# Binder variants against twitching motility protein PilT

The target is twitching motility protein PilT from Bacteroidota.

Target sequence: MKRVFVDTNIIVDLIADRQPFSKFAIEIFEKAERNEVQLFTSSHSIATTHYLLKKYLEEKKLRDVIYNVLEYVQIIAIDEDIIKKGLKSKHKDFEDALQMLCAYNIEKLDYIVTRNIKDFKNSEIPALPPDELLTKM

Starting binder sequence: MSPEERFQRRLRDLRQAARLAEDPEGVRGLIRFMLRKLRRYAETVEHPGAEAFRRILAENEETFRRN

A model of the two together, with the target as the first chain:
Amino acid sequence: MKRVFVDTNIIVDLIADRQPFSKFAIEIFEKAERNEVQLFTSSHSIATTHYLLKKYLEEKKLRDVIYNVLEYVQIIAIDEDIIKKGLKSKHKDFEDALQMLCAYNIEKLDYIVTRNIKDFKNSEIPALPPDELLTKM
Amino acid sequence: MSPEERFQRRLRDLRQAARLAEDPEGVRGLIRFMLRKLRRYAETVEHPGAEAFRRILAENEETFRRN
Repeated sequence: MKRVFVDTNIIVDLIADRQPFSKFAIEIFEKAERNEVQLFTSSHSIATTHYLLKKYLEEKKLRDVIYNVLEYVQIIAIDEDIIKKGLKSKHKDFEDALQMLCAYNIEKLDYIVTRNIKDFKNSEIPALPPDELLTKM
Repeated sequence: MSPEERFQRRLRDLRQAARLAEDPEGVRGLIRFMLRKLRRYAETVEHPGAEAFRRILAENEETFRRN
């Protein structure tokens, strides 16, 4: 079973109707629901999802929706060690550095899935767009 | 998880999908995902409540399509 870190944009694609990206996010999460892939994300990804959607959704609804998503994805905490490593990282985008460093703490992680491939080009773990990930699962 | 526990959890999911389908703006991706999950479960479930579950699911799918 593949072990995959999902970036924030994949979670937003699942929740909202951003075609064609929502189609791919739904398919990835359907495989997770069927125990065909194990999904991980960071605590930062969840907070950012809330931040991005709060201007479009009523708070109670947004929290209910995000809580539902947690059934299909395991949260990995961003701790002090990850923060310190991110602050010393040479990666230009601090938030992407944190995502990569969080992913590195996951045992036997196969892929990172994100639409922002360029931001993850230096990752030790292969970063794939969602349509390409689906061909490898 | 026992079959009864799974059925009760899927009932909870069905109720949540119904609430979201009544006002789907901003969350259509999640609703589509939830309805597909529930449909797949409904096709094979063996439970005294399965017929009612399938009927309510069809109503939710219609509400989502209409809205």

All structures and effects on binding described here come from computation, not from experiment.

## Round 1

What is R9M+V27I+R36M likely to do to binding? Likely diminish it greatly, so the starting binder remains the reference, the best design so far.

In the binder's second helix, R36 forms a salt bridge with target E30, whereas M36 only rests against target I26 and E30. Binder M9 loses a marginal contact with target E71, and the loop residue I27 meets the same target residues as V27. The lost charge pair is a plausible cause, but the replacements are not tested separately.

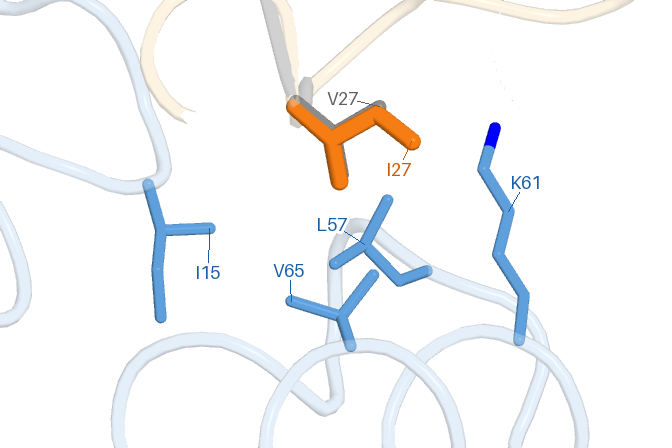
V27I beside target I15, L57, K61 and V65, with the old side chain in gray, the new one in orange and target residues in blue. Here and below, any dashes link polar atoms that lie close in one sampled model; the description keeps to bonds found in a majority of the models.

## Round 2

Does D13N leave binding intact? No, it is predicted to impair binding severely, and the reference stands.

D13, in the binder's first helix, lies near the similarly charged target E71. Asparagine removes that repulsion and hydrogen-bonds to E71. The exchange looks favorable, so the contacts do not explain the result.

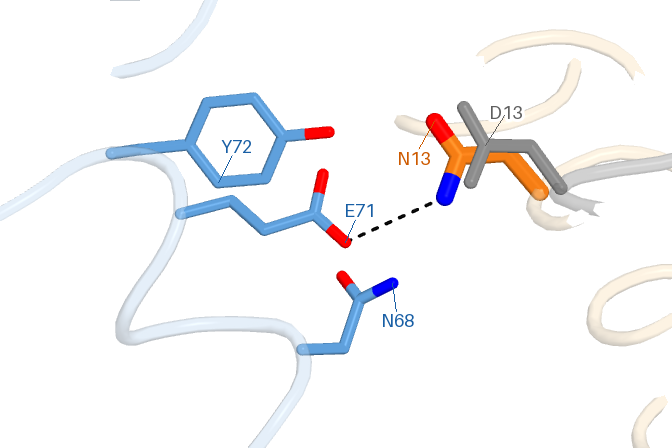
D13N with target N68, E71 and Y72.

## Round 3

What is the call on Q16A+R28K: keep, cut or indifferent? Cut; predicted binding worsens sharply.

In the reference, binder Q16 in the first helix hydrogen-bonds to target N68, and binder R28 at the start of the second lies against target D17. The variant cannot be placed reliably on the target, so its contacts are unknown. Alanine cannot supply the side-chain hydrogen bond, and lysine keeps arginine's charge but changes its shape; either could contribute.

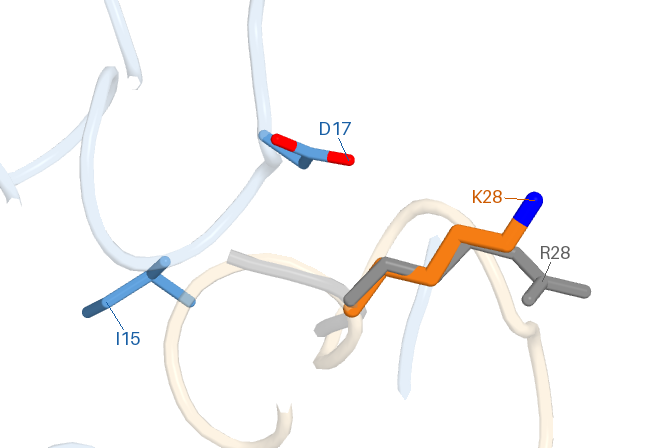
R28K near target I15 and D17.

## Round 4

Claim: the Q16S+F33Y+R40P variant and the reference bind the target about equally. True or false? False; the variant is predicted to bind far worse and is dropped.

F33, in the binder's second helix, nestles among target L14, I26, F29, E30, E33 and Y72. Binder R40 forms a salt bridge with target E33, and binder Q16 bonds to target N68. No dependable bound arrangement emerges for the variant. Tyrosine may push a hydroxyl into a largely nonpolar site, proline may distort the helix, and serine may be too short to reach N68.

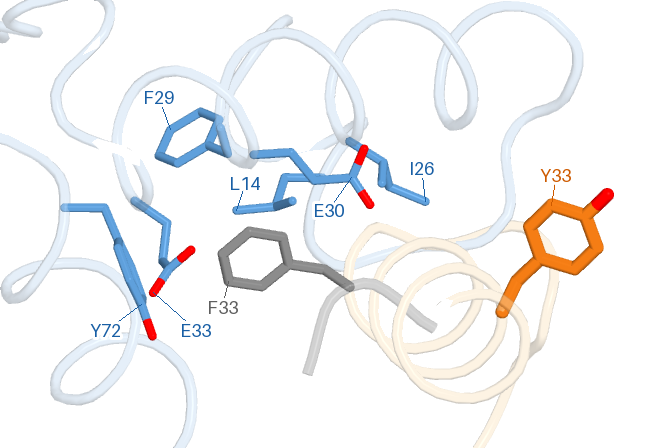
F33Y, overlaid on the reference pose, among target L14, I26, F29, E30, E33 and Y72.

## Round 5

With D13N+K37V, is binding to the target tightened or loosened? Tightened, according to the prediction, and this variant becomes the reference.

Binder N13 again trades repulsion with target E71 for a hydrogen bond. In the second helix, binder V37 keeps lysine's contact with target E33 but gives up its hydrogen bond to target Y72. Nearby, binder M34 now touches target N68, and binder R36 settles against target I26 and E30.

Because D13N alone fares so poorly, K37V makes the difference when N13 is present, perhaps because a compact side chain lets the helix sit closer. K37V is not tested on its own.

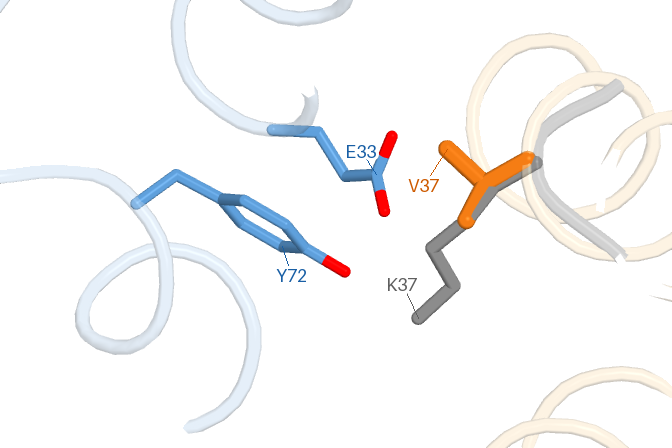
K37V with target E33 and Y72.

## Round 6

What is R10K+F33R likely to do to binding? Likely diminish it greatly, so neither replacement is kept.

R10, in the binder's first helix, pairs with target E33, while binder F33 occupies the patch around target L14, I26, F29 and Y72. The variant's placement is too uncertain to assign contacts. Burying a charged arginine in that patch is probably costly, though the shorter reach of K10 could also matter.

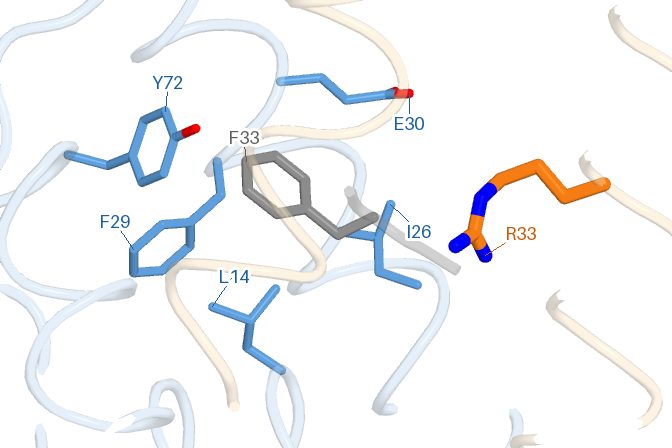
F33R, overlaid on the reference pose, among target L14, I26, F29, E30 and Y72.

## Round 7

Does N60A leave binding intact? Yes, predicted binding is essentially untouched, and the reference is unchanged.

Position 60 lies in the binder's third helix. Neither asparagine nor alanine makes lasting contact with the target, which probably explains the tolerance.

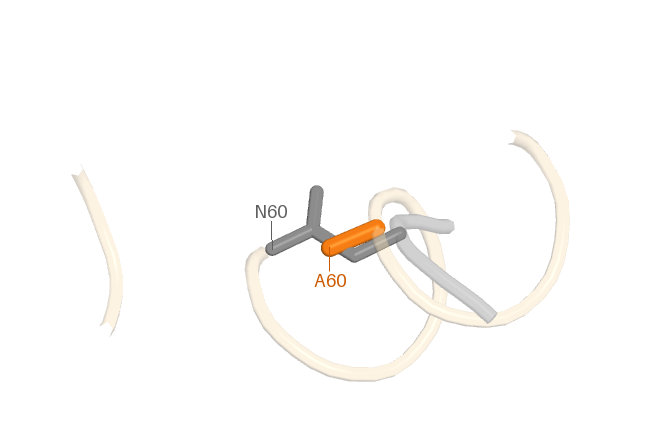
N60A, with no target residue near enough to show.

## Round 8

What is the call on R10M+G29S+V37K: keep, cut or indifferent? Cut; computed binding is far worse.

The backbone of binder G29, early in the second helix, hydrogen-bonds to the backbone of target I15, an approach that may leave little room for serine. Binder M10 cannot keep the salt bridge to target E33, and V37K restores the binder's N13 and K37 combination from round 2. Any of these could be responsible, and the variant yields no trustworthy complex to inspect.

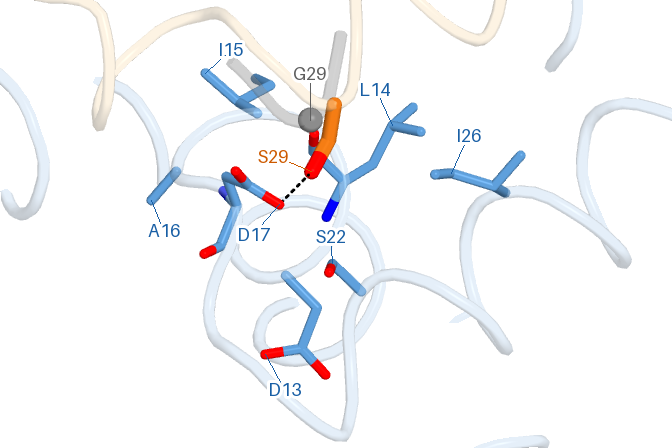
G29S amid target residues including L14, I15, A16 and D17.

## Round 9

Claim: the R28I variant and the reference bind the target about equally. True or false? False; the variant is expected to bind worse, so R28 stays.

Both binder side chains lie against target D17, and binder G29 even gains a backbone hydrogen bond to target A16. A positive charge may simply suit the acidic D17 better than a hydrocarbon does, even without a salt bridge.

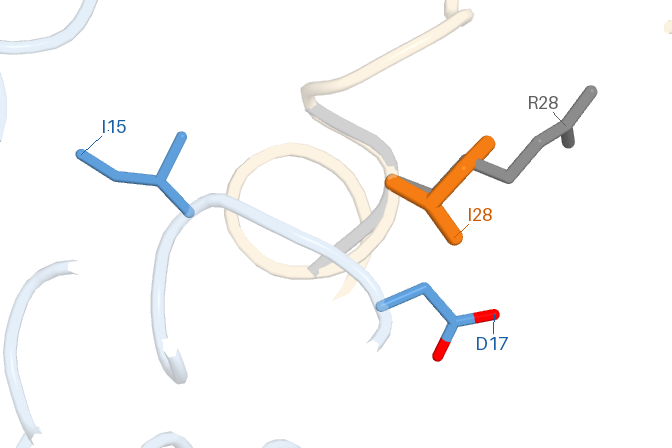
R28I beside target I15 and D17.

## Round 10

With R9A+V27I+M34F, is binding to the target tightened or loosened? Loosened, as modelled, and the variant is set aside.

Locally, little changes: binder I27 keeps valine's partners, binder F34 touches target N68 as methionine does, and binder A9 loses only a glancing contact with target E71. Elsewhere, binder N13 loses its hydrogen bond to E71, and binder L20 parts from target K61 and V65. This suggests that the first helix shifts, though no single replacement can be blamed.

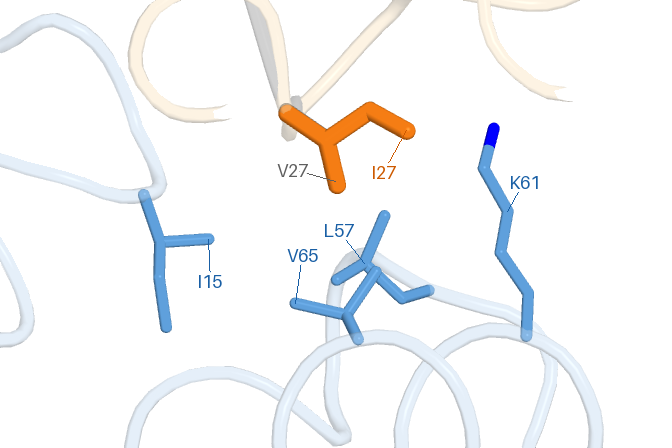
V27I among target I15, L57, K61 and V65.

## Round 11

What is V27F likely to do to binding? Likely diminish it, so the reference keeps valine.

Binder V27 fits among target I15, L57, K61 and V65. Phenylalanine reaches target L62 but leaves I15. The backbone hydrogen bonds linking binder D23 and E25 to target K61 disappear, as does the packing of binder R36 against target E30. The ring seems too bulky to fit without displacing the loop.

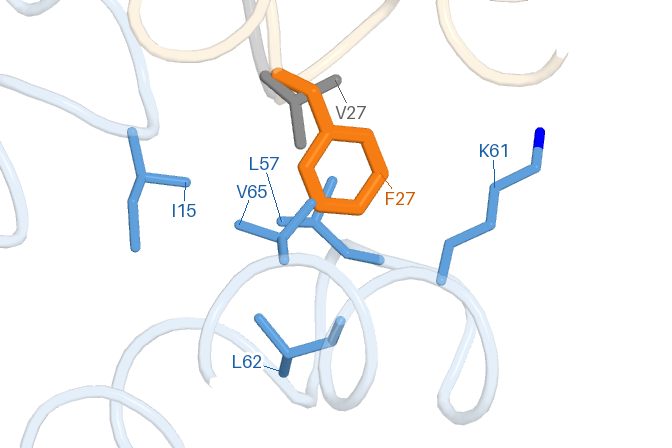
V27F with target I15, L57, K61, L62 and V65.

## Round 12

Does L20K+L30V+R36P leave binding intact? No, it greatly impairs predicted binding and is not carried forward.

In the reference, binder L20 in the first helix leans on target K61 and V65. Binder L30 touches target L14 and V65 and makes backbone hydrogen bonds to target L14 and I15, while binder R36 covers target I26 and E30. Where the variant sits is unresolved. Lysine could repel K61, valine could underfill leucine's space, and proline could break the second helix.

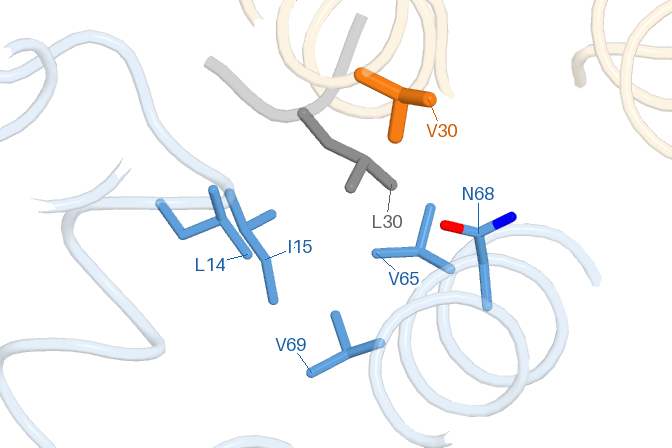
L30V, overlaid on the reference pose, near target L14, I15, V65, N68 and V69.

## Round 13

What is the call on Q16F: keep, cut or indifferent? Keep; predicted binding improves, making this the new reference.

Binder Q16 offers a hydrogen bond to target N68, whereas F16 spreads across D64, V65 and N68 on the same target helix. The broader packing appears to outweigh the loss of that bond, along with the lost contacts of binder E25 with target K61 and binder V27 with target I15.

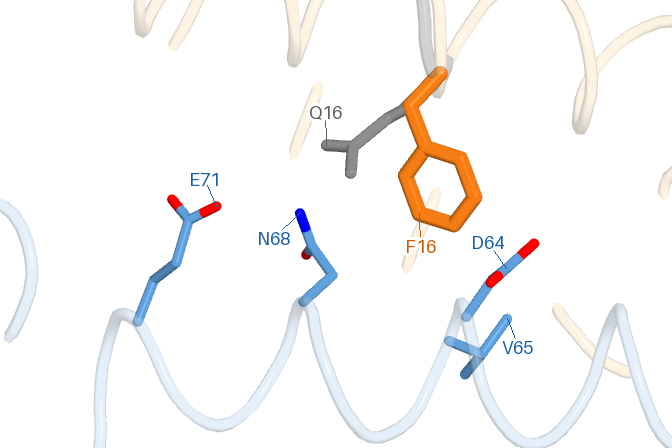
Q16F beside target D64, V65, N68 and E71.

## Round 14

Claim: the L38S+N60A variant and the reference bind the target about equally. True or false? True, about equally in the prediction, so the reference holds.

Binder positions 38 and 60, in the second and third helices, have no persistent target contact before or after. Binder R28 gains a backbone hydrogen bond to target I15, and binder R36 stops packing against target E30, with no evident net effect.

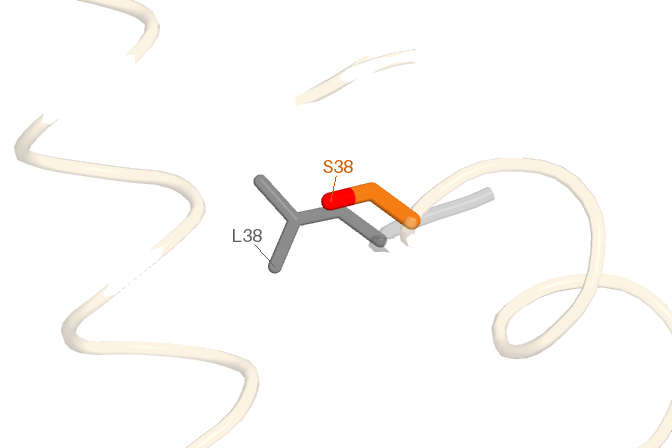
L38S, with no target residue within drawing range.

## Round 15

With L38S, is binding to the target tightened or loosened? Seemingly neither, as computed, and the reference stays.

Neither leucine nor serine at binder position 38 steadily engages the target. Together with round 7, this suggests that L38S and N60A are each neutral and are not cancelling one another in round 14.

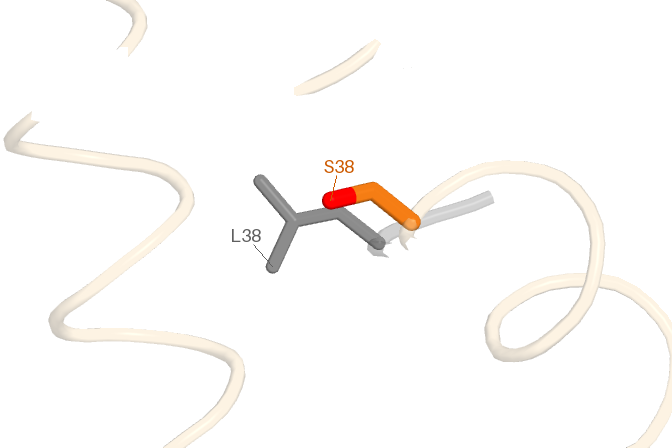
L38S, with no target residue close enough to appear.

## Round 16

What is M34Q+L38S+N60A likely to do to binding? Likely enhance it, and all three replacements enter the reference.

M34, in the binder's second helix, merely touches target N68, whereas the amide of Q34 hydrogen-bonds to target N68 and Y72. Binder S38 and A60 remain off the interface. Binder R10 gains a hydrogen bond to target Y72, binder R28 a backbone bond to target I15, and binder V27 contact with target V65. Binder R36 and R40 lose packing against target I26 and R34, respectively.

Since L38S+N60A is neutral, M34Q earns the credit in this background, probably because it matches the polar groups facing it.

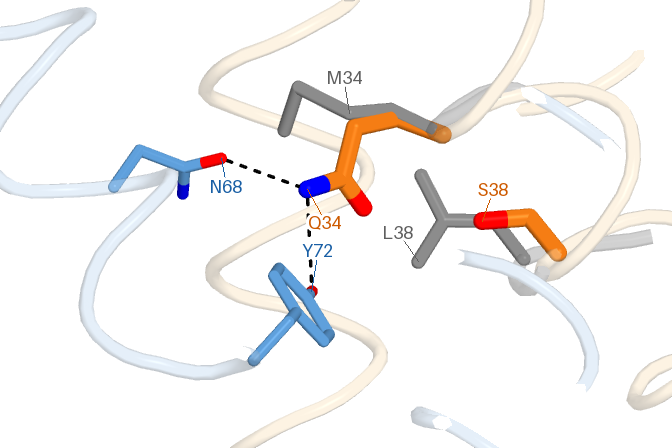
M34Q and L38S, with target N68 and Y72.

## What the target wants from a binder

The best design overall carries D13N+Q16F+M34Q+K37V+L38S+N60A and is predicted to bind far better than the start.

Final binder sequence: MSPEERFQRRLRNLRFAARLAEDPEGVRGLIRFQLRVSRRYAETVEHPGAEAFRRILAEAEETFRRN

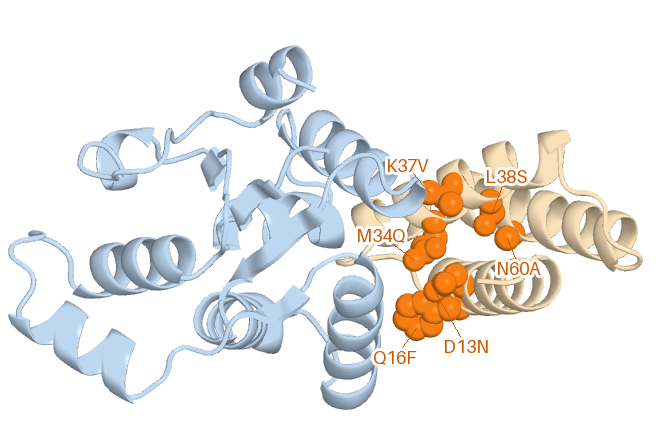
The whole final complex, with the target in pale blue, the binder in pale orange and side chains that differ from the start as orange spheres.

The predictions favor nonpolar side chains sized to their sites. Binder F33 fills the patch around target L14, I26, F29 and Y72, while binder F16, L20, V27 and L30 gather around target V65. An aromatic ring helps at binder position 16 but hurts at 27, and valine is preferred to lysine at 37 when N13 is present. The backbone of binder R28, G29 and L30 bonds to the target backbone at L14 and I15.

Around this core, the predictions favor matched polar groups. Binder Q34 bonds to target N68 and Y72, and binder N13 to target N68 and E71. Arginines meet the target's acidic residues: binder R9 and R12 pair with E71, R10 with E33, R32 with D17, and R36 with E30. Binder positions 38 and 60 tolerate the small side chains tried.

The predictions argue against V27F, R28I, and D13N while K37 remains. They also caution against proline in the second helix, added polarity at binder position 33 and a side chain at 29, although those changes appear only alongside other replacements.